# Reading a nanobody interface, mutant by mutant

Our target is a polymer-forming cytoskeletal protein from Alphaproteobacteria, possibly just one domain of it. Our binder is a 119-residue nanobody, numbered sequentially along its chain rather than by an antibody scheme.

The target sequence: MSEITYISEELVMEGNLDSAGSSVVVAGRFKGELRAKDVLLEANSIFDGNLIADKVTLGGLVKGEVAANTLNVASSAKVEGNLKTNALSIDLGAEVSGSITRIS

The starting design: QVQLVESGGGLVQAGGSLRLSCAASGSTSNVKVAGWYRQAPGKQRELVAAITSRGYPLYADSVKGRFTISRDNAKNTVYLQMNSLKPGDTAVYYCNLMIKRGGELPNYWGQGTQVTVSS

Folding the sequences together gives this model.
């Protein structure tokens, strides 16, 4: 399955979402655990919790843990927490505080 | 009432390039995600690339670094620039728009355009 799950700006979700094998775009607020193949957090999104995917783009407010093989932190992102990744790109203007470690 | 028409497909040798276009008409305000999917014979349709309303792209691993998705809002058109084509890129390519209508997010699909990459 290679569909895109879109979490709209007005939605506030709390819980566990496992979209293994598919892509998730978050424009709203998510608290909890999110698992997917690829995840994109839009500029106005708010994420609090655990994010596990193959590729992640952070564009919004992030608190908690992010684990991804490839991690892009966009200029709009504000990240507080732990980033675990093998390939990291941080765009000019991004705010990141916390730890950054490799997935060996 | 949304219609999507793809163009730009065809036959190309490996290593070549093609540019796909998707012209949208009808009620196309409030597009949240625009994308390109492909389906090869005997395989499931797969996401190739998508772009959000804020311009953030997503790419399948198999095309990253070779394909570029873009939008031209003035022409209401979505593009896929396909470089360094491989025989494995052979498929019918479909344009998709995810449009927000009230509380719903319907998807609209084009009819597809064939891309054939010869070795």
């Amino acid at each position: 399955m290679s569909e895109i799950t879109y979490i709209s700006e007005e939605l506030v979700m709390e819980g566990n979402l496992d979209s293994a094998g598919s892509s998730v775009v978050v424009a709203g607020r998510f608290k909890g655990e999110l698992r997917a193949k690829d995840v994109l957090l839009e500029a106005n999104s708010i994420f609090d919790g655990n994010l596990i995917a193959d590729k992640v783009t952070l564009g919004g407010l992030v608190k908690g843990e992010v684990a991804a093989n490839t991690l892009n932190v966009a200029s709009s992102a504000k990240v507080e927490g732990n980033l675990k990744t093998n390939a990291l790109s941080i765009d000019l203007g991004a705010e990141v505080s916390g730890s950054i470690t490799r997935i060996s | 009432q949304v219609q999507l028409v793809e163009s730009g497909g065809g036959l190309v040798q490996a290593g070549g390039s093609l540019r796909l276009s998707c012209a949208a008409s009808g009620s196309t305000s409030n597009v949240k995600v625009a994308g390109w999917y492909r389906q090869a014979p005997g395989k499931q349709r797969e996401l190739v690339a998508a772009i959000t309303s804020r311009g953030y792209p997503l790419y399948a691993d198999s095309v990253k670094g070779r394909f570029t998705i873009s939008r031209d809002n003035a022409k209401n058109t979505v593009y896929l620039q396909m470089n360094s084509l491989k025989p494995g890129d052979t498929a019918v390519y479909y344009c998709n728009l995810m449009i927000k209508r009230g509380g719903e997010l319907p998807n609209y699909w084009g009819q597809g355009t064939q891309v054939t990459v010869s070795s």

Every structure and binding effect here is computed, and none is measured.

How does the starting design sit? The nanobody's Lys32 and Val33 in CDR1 and Met98 and Leu105 in CDR3 gather around the target's Tyr6. Lys32 and Lys100 form salt bridges with the target's Glu9 and Glu10, respectively.

In CDR2, Thr52, Arg54, Tyr56 and Leu58 cover a patch containing the target's Val25, Leu40, Glu42, Ala43 and Ala74. Thr52 hydrogen-bonds to Glu42, Tyr56 to the target's Ser76, and Tyr59, through the backbone, to its Lys55. From the framework, Leu47 rests on the target's Ile4, and Asp61 pairs with its Lys37 and Lys55.

## 1. T52P and S53D

What do T52P and S53D do in CDR2? The mutant ranks far lower than the start, with no reliable binding geometry. Proline lacks the hydroxyl that Thr52 can offer the target's Glu42, and aspartate brings a negative charge to a position that grazes the same acid. Either could be responsible.

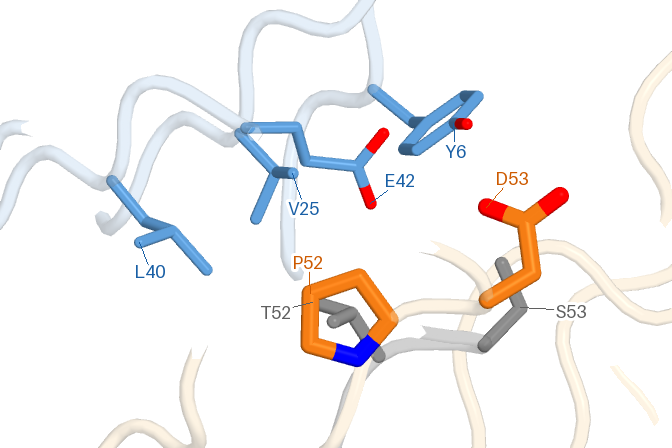
T52P and S53D near the target's Val25, Leu40 and Glu42, with old side chains gray, new ones orange and target residues blue. In every panel, a dashed line is a polar contact in that particular model; the text counts only contacts that most of the models share.

## 2. K32F and R54E

How does the start fare with K32F and R54E? Predicted affinity is much lower, and the complex cannot be modelled with confidence. Phenylalanine cannot keep Lys32's salt bridge to the target's Glu9, while glutamate at 54 probably faces repulsion from its Glu42.

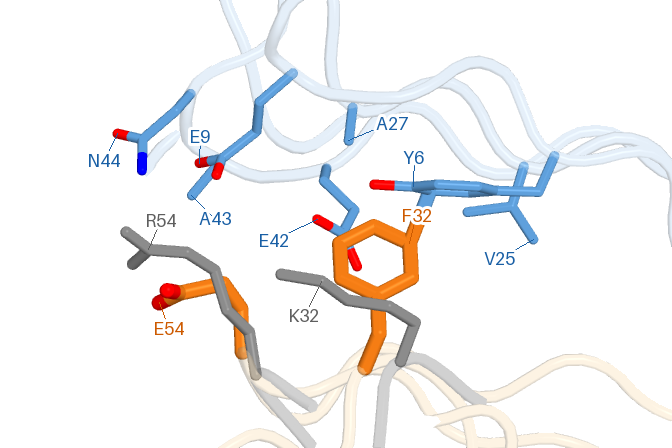
K32F and R54E with the target's Tyr6, Glu9, Glu42 and Ala43.

## 3. S53G, L58S and L105F

What if we combine S53G, L58S and L105F? Together they are expected to hurt badly. With no dependable structure, we reason from the old contacts: serine offers the target's Leu40 less nonpolar surface than Leu58 does, and phenylalanine may not fit Leu105's place against its Tyr6. Glycine could also loosen CDR2.

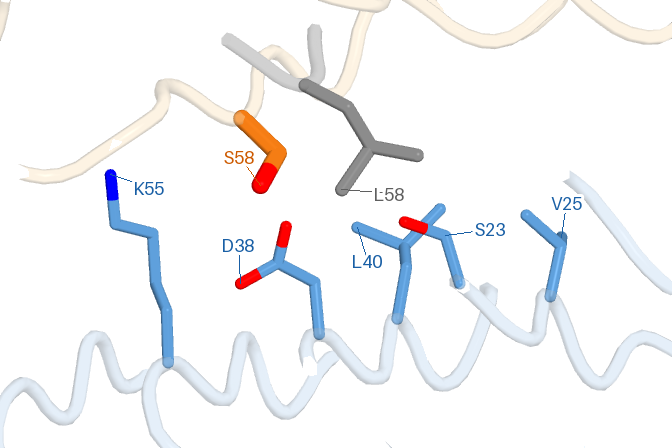
L58S beside the target's Val25, Asp38 and Leu40.

## 4. R54Y and Y59M

Where do R54Y and Y59M leave us? This mutant ranks higher than the start and becomes the best design so far. Tyr54 keeps arginine's contacts with the target's Glu42 and Ala43, and also touches and hydrogen-bonds to its Asn44. Nearby, the nanobody's Tyr56 gains contact with the target's Gly59.

Met59 preserves the backbone hydrogen bond to the target's Lys55, a bond that needs no particular side chain. The new contacts suggest that a ring suits position 54, though the two mutations are not tested apart.

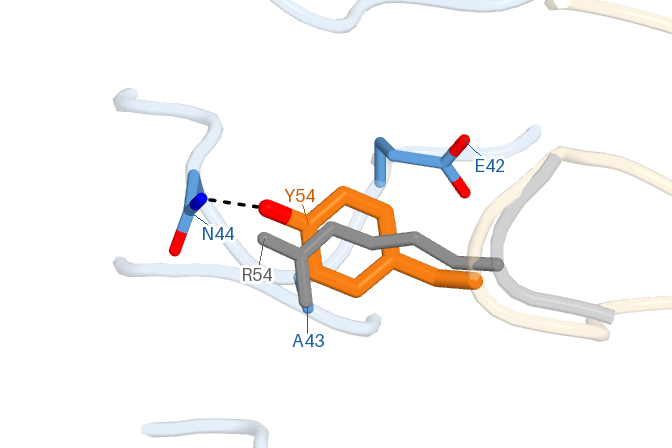
R54Y with the target's Glu42, Ala43 and Asn44.

## 5. Y54N, L58I and M59Y

What follows from Y54N, L58I and M59Y? Predicted affinity is lower than for mutant 4. The shorter Asn54 only skims the target's Glu42 and Ala43 and misses Asn44, while Ile58 meets the target's Ser23 in place of Leu40. Tyr59 lacks the backbone bond to the target's Lys55. Since tyrosine makes that bond in the starting design, the loop has probably shifted.

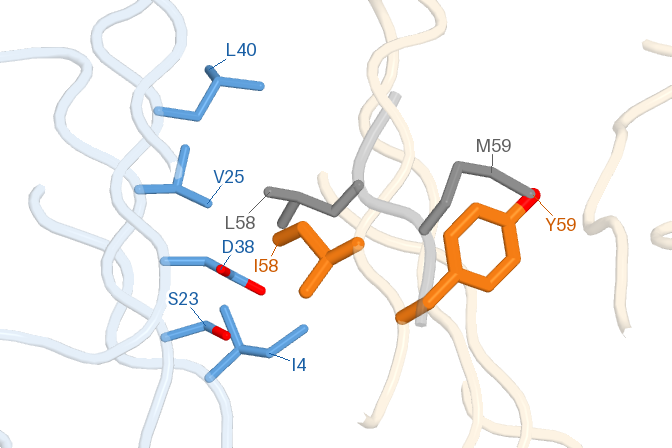
L58I and M59Y near the target's Ser23, Asp38 and Leu40.

## 6. T52A and Y54F

Both T52A and Y54F remove a hydroxyl, so what is the result? The pair ranks lower than mutant 4. Ala52 still touches the target's Leu40 but loses Val25 and the hydrogen bond to Glu42. Phe54 gives up the target's Asn44, reaches its Leu40 and Gly59, and makes a backbone hydrogen bond to Glu42. The nanobody's Tyr56 slides off these last three residues toward the target's Thr57 and Asn72. This mutant alone cannot tell us which mutation carries the cost.

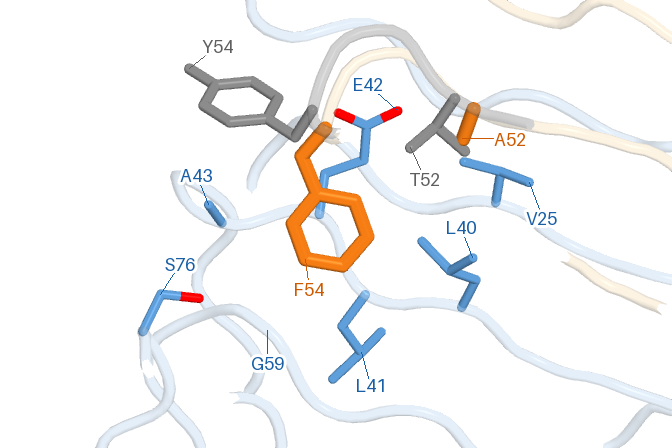
Y54F and T52A with the target's Val25, Leu40, Glu42 and Gly59.

## 7. Y54F, K100L and P106L

And if Y54F comes with K100L and P106L in CDR3? The combination is expected to help, and it replaces mutant 4 as the best design so far. Phe54 spreads across the target's Leu40, Glu42, Ala43, Gly59 and Ala74, a largely nonpolar surface suited to a plain ring. Tyr56 leaves Leu40, settles against the target's Thr57 and hydrogen-bonds to its Asp91.

Thr52 loses the target's Val25 and Leu40 but keeps its bond to Glu42, hinting that T52A is the liability in mutant 6. Neither new leucine has a lasting contact with the target, and the salt bridge to its Glu10 is gone, so contacts do not explain any benefit from CDR3.

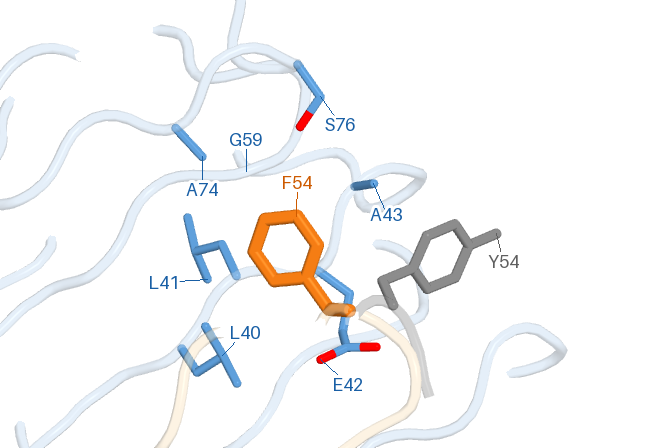
Y54F among the target's Leu40, Glu42, Ala43, Gly59 and Ala74.

## 8. V33Y, Y56H and L105Y

How do V33Y, Y56H and L105Y compare? They rank far below mutant 7 and yield no trustworthy complex. Two tyrosines may overcrowd the space that Val33 and Leu105 occupy around the target's Tyr6. Histidine, shorter than Tyr56, may also fall short of the target's Asp91.

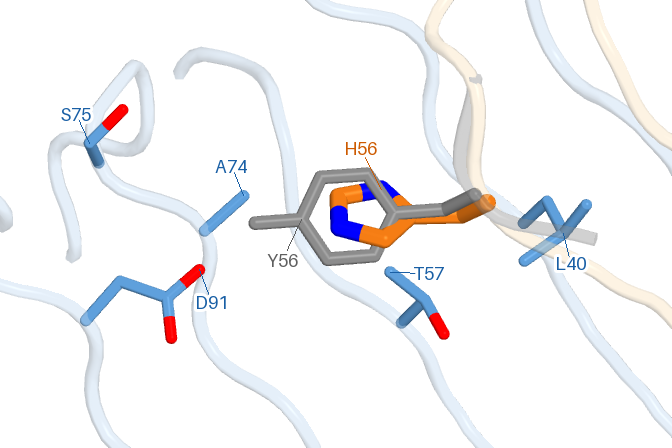
Y56H near the target's Thr57, Ala74 and Asp91.

## 9. Y56R and L105I

What comes of Y56R with L105I? Predicted affinity is much lower. Arginine might seem a natural partner for the target's Asp91, yet it makes no bond there. It lies against the target's Leu40 and Thr57 and gives up Ala74, while the nanobody's Phe54 loses Leu40. Ile105 still touches the target's Tyr6, so position 56 is the likelier cause. Fresh contacts from the nanobody's Leu58, Met98 and Leu100 do not compensate.

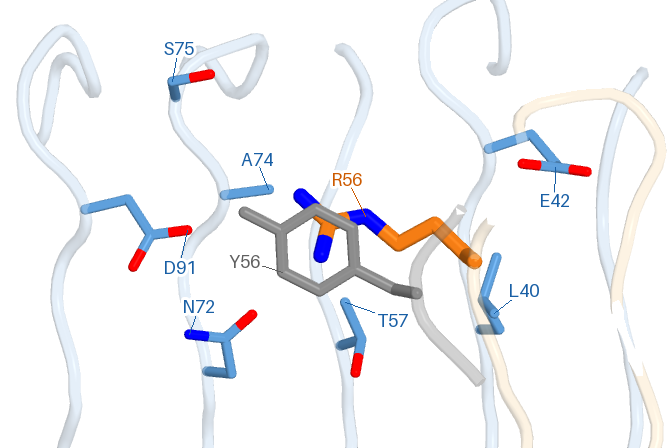
Y56R with the target's Leu40, Thr57, Ala74 and Asp91.

## 10. T52R, F54L and Y56D

Suppose CDR2 takes T52R, F54L and Y56D together? The mutant ranks far lower, and its placement is uncertain. Arginine may be too long for Thr52's spot beside the target's Glu42. Both rings also disappear, and Asp56 would put a negative charge where tyrosine bonds to the target's Asp91.

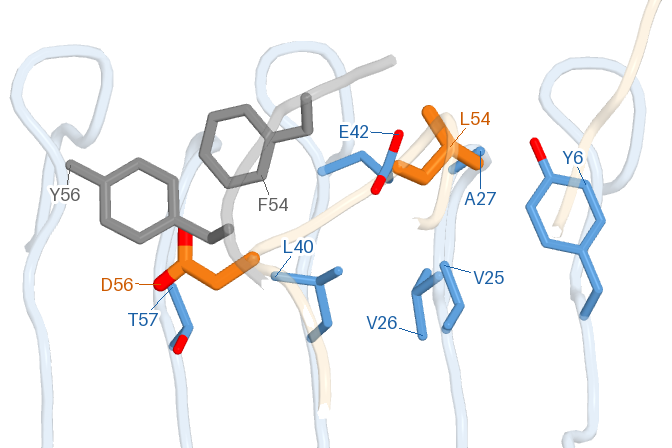
F54L and Y56D, laid onto the earlier design's pose, near the target's Val25, Leu40, Glu42 and Thr57.

## 11. K32F and F54D

What about K32F paired with F54D? These are expected to hurt severely, and no convincing complex emerges. As in mutant 2, the nanobody gives up the charge that pairs with the target's Glu9 and places an acid near its Glu42. Because both mutants combine these changes, we cannot separate their costs.

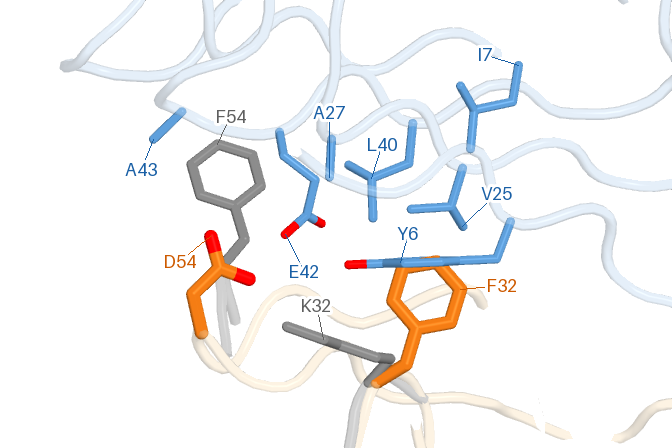
F54D and K32F, laid onto the earlier design's pose, with the target's Tyr6, Leu40, Glu42 and Ala43.

## 12. S53N and L105G

Which way do S53N and L105G move the design? It ranks much lower. Asn53 and Phe54 gain backbone hydrogen bonds to the target's Glu42, but Phe54 loses the target's Leu40 and Gly59, and Tyr56 loses its bond to Asp91. Gly105 has no side chain to lay against the target's Tyr6. The new bonds apparently cannot repay these losses.

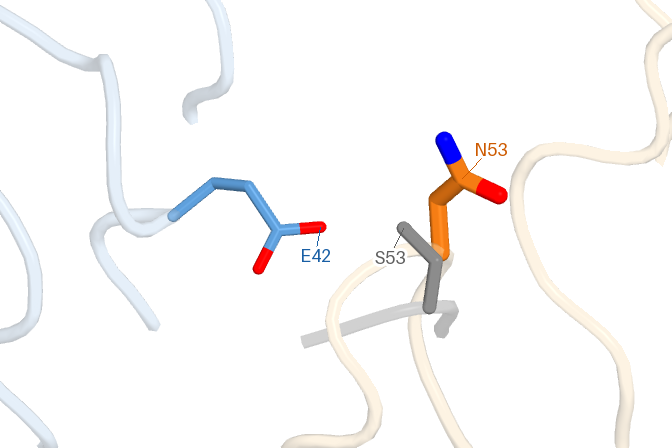
S53N beside the target's Glu42.

## 13. K32V, Y56K and M98W

What happens with K32V, Y56K and M98W? Predicted affinity is far lower, with no secure arrangement of the two proteins. Valine cannot form a salt bridge with the target's Glu9, and tryptophan may be too bulky for Met98's place by its Tyr6. Lysine lacks the flat face that Tyr56 presents to the target's Thr57 and Ala74.

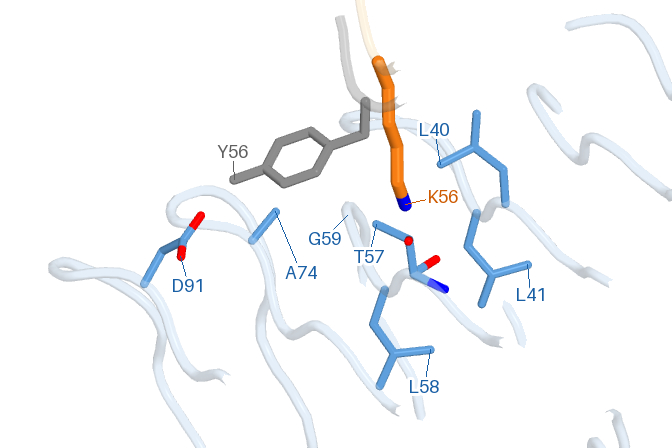
Y56K, laid onto the earlier design's pose, near the target's Thr57, Ala74 and Asp91.

## 14. K32L, L58N and L105I

How does the design respond to K32L, L58N and L105I? It ranks far lower and cannot be placed reliably. Leu32 forfeits the charge pairing with the target's Glu9. Leu58 only brushes the target in mutant 7, but its neighbours there include Ile4, Val25 and Leu40, which may suit asparagine poorly. Ile105 keeps its contact in mutant 9, making it a weaker suspect.

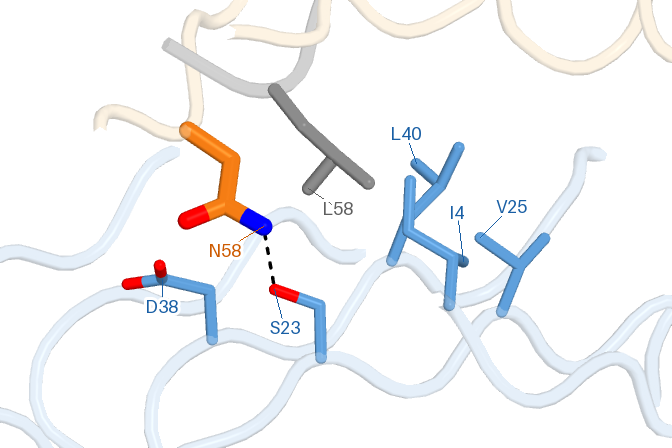
L58N with the target's Ile4, Val25, Asp38 and Leu40.

## 15. Y56R and L58Q

What if Y56R is joined by L58Q? The pair is expected to hurt greatly, and the modelled complex is unreliable. The ring at 56 goes again, and a polar amide replaces leucine near the target's Leu40. The echo of mutant 9 strengthens the case against Arg56 without isolating it.

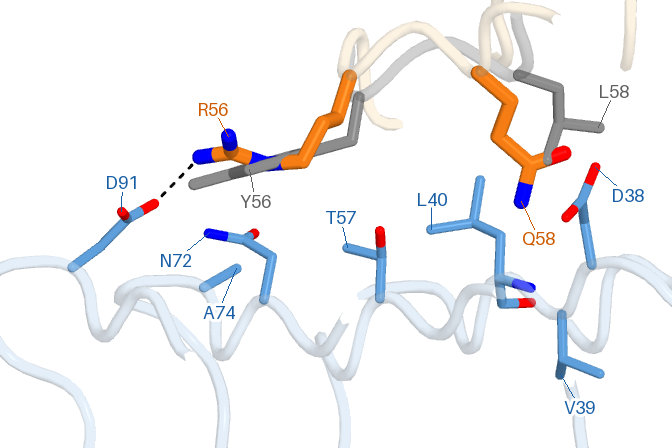
Y56R and L58Q near the target's Asp38, Leu40, Thr57 and Asp91.

## 16. L58Y and M59D

What do L58Y and M59D bring? Predicted affinity is much lower. Tyr58 touches and hydrogen-bonds to the target's Asp38, and Asp59 forms a salt bridge and a backbone bond with its Lys55. However, Phe54 loses the target's Leu40 and Gly59, while Tyr56 trades its Thr57 for Leu40 and Glu42. The polar gains may come at the price of unseating both rings.

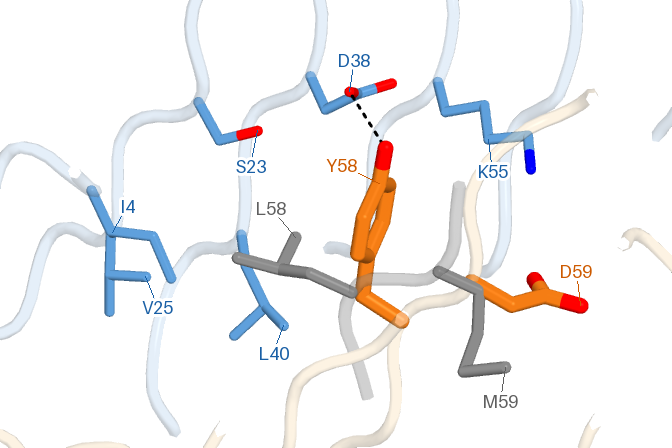
L58Y and M59D with the target's Asp38, Leu40 and Lys55.

## 17. T52L, Y56D and L105Y

Where do T52L, Y56D and L105Y land? They rank far lower, without a credible bound structure. Leucine has no hydroxyl for the target's Glu42, aspartate may be repelled by its Asp91, and tyrosine may crowd its Tyr6.

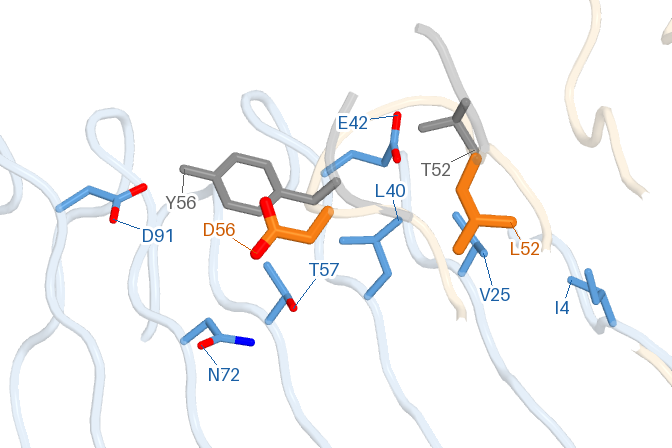
Y56D and T52L, laid onto the earlier design's pose, near the target's Leu40, Glu42, Thr57 and Asp91.

## What does this target want?

Mutant 7 is the best overall, carrying R54F, Y59M, K100L and P106L relative to the start. It ranks higher than the starting design, with a moderately confident predicted interface.

Its sequence: QVQLVESGGGLVQAGGSLRLSCAASGSTSNVKVAGWYRQAPGKQRELVAAITSFGYPLMADSVKGRFTISRDNAKNTVYLQMNSLKPGDTAVYYCNLMILRGGELLNYWGQGTQVTVSS

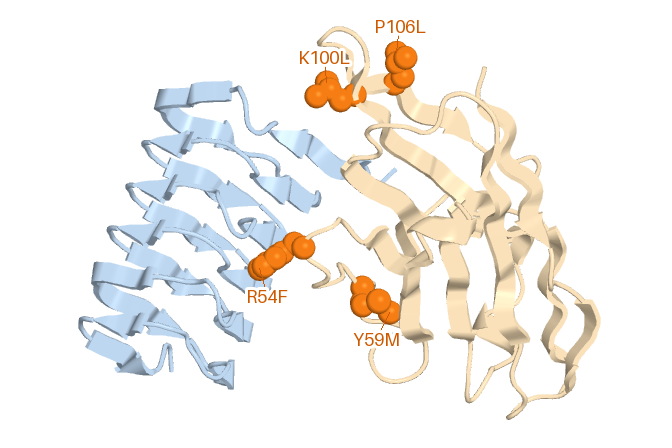
The whole final complex, with the target pale blue, the binder pale orange and side chains that differ from the start as orange spheres.

Since every mutant combines mutations, preferences at single positions remain inferences. In CDR2, the predictions favor an aromatic ring at 54 over the target's Leu40, Ala43, Gly59 and Ala74, and a tyrosine at 56 reaching its Thr57 and Asp91. They also favor threonine at 52 to bond with the target's Glu42, and leucine at 58.

Around the target's Tyr6, they favor keeping the nonpolar, non-aromatic Val33, Met98 and Leu105, along with Lys32 to pair with the target's Glu9. The framework's Leu47 and Asp61, never varied, keep their contacts with the target's Ile4 and its Lys37 and Lys55. The salt bridge from position 100 appears dispensable.

The predictions argue against acids at 53, 54 or 56, which lie near the target's Glu42 or Asp91, and against extra bulk around its Tyr6. They also disfavor new polar bonds that come with the loss of Phe54's broad contact.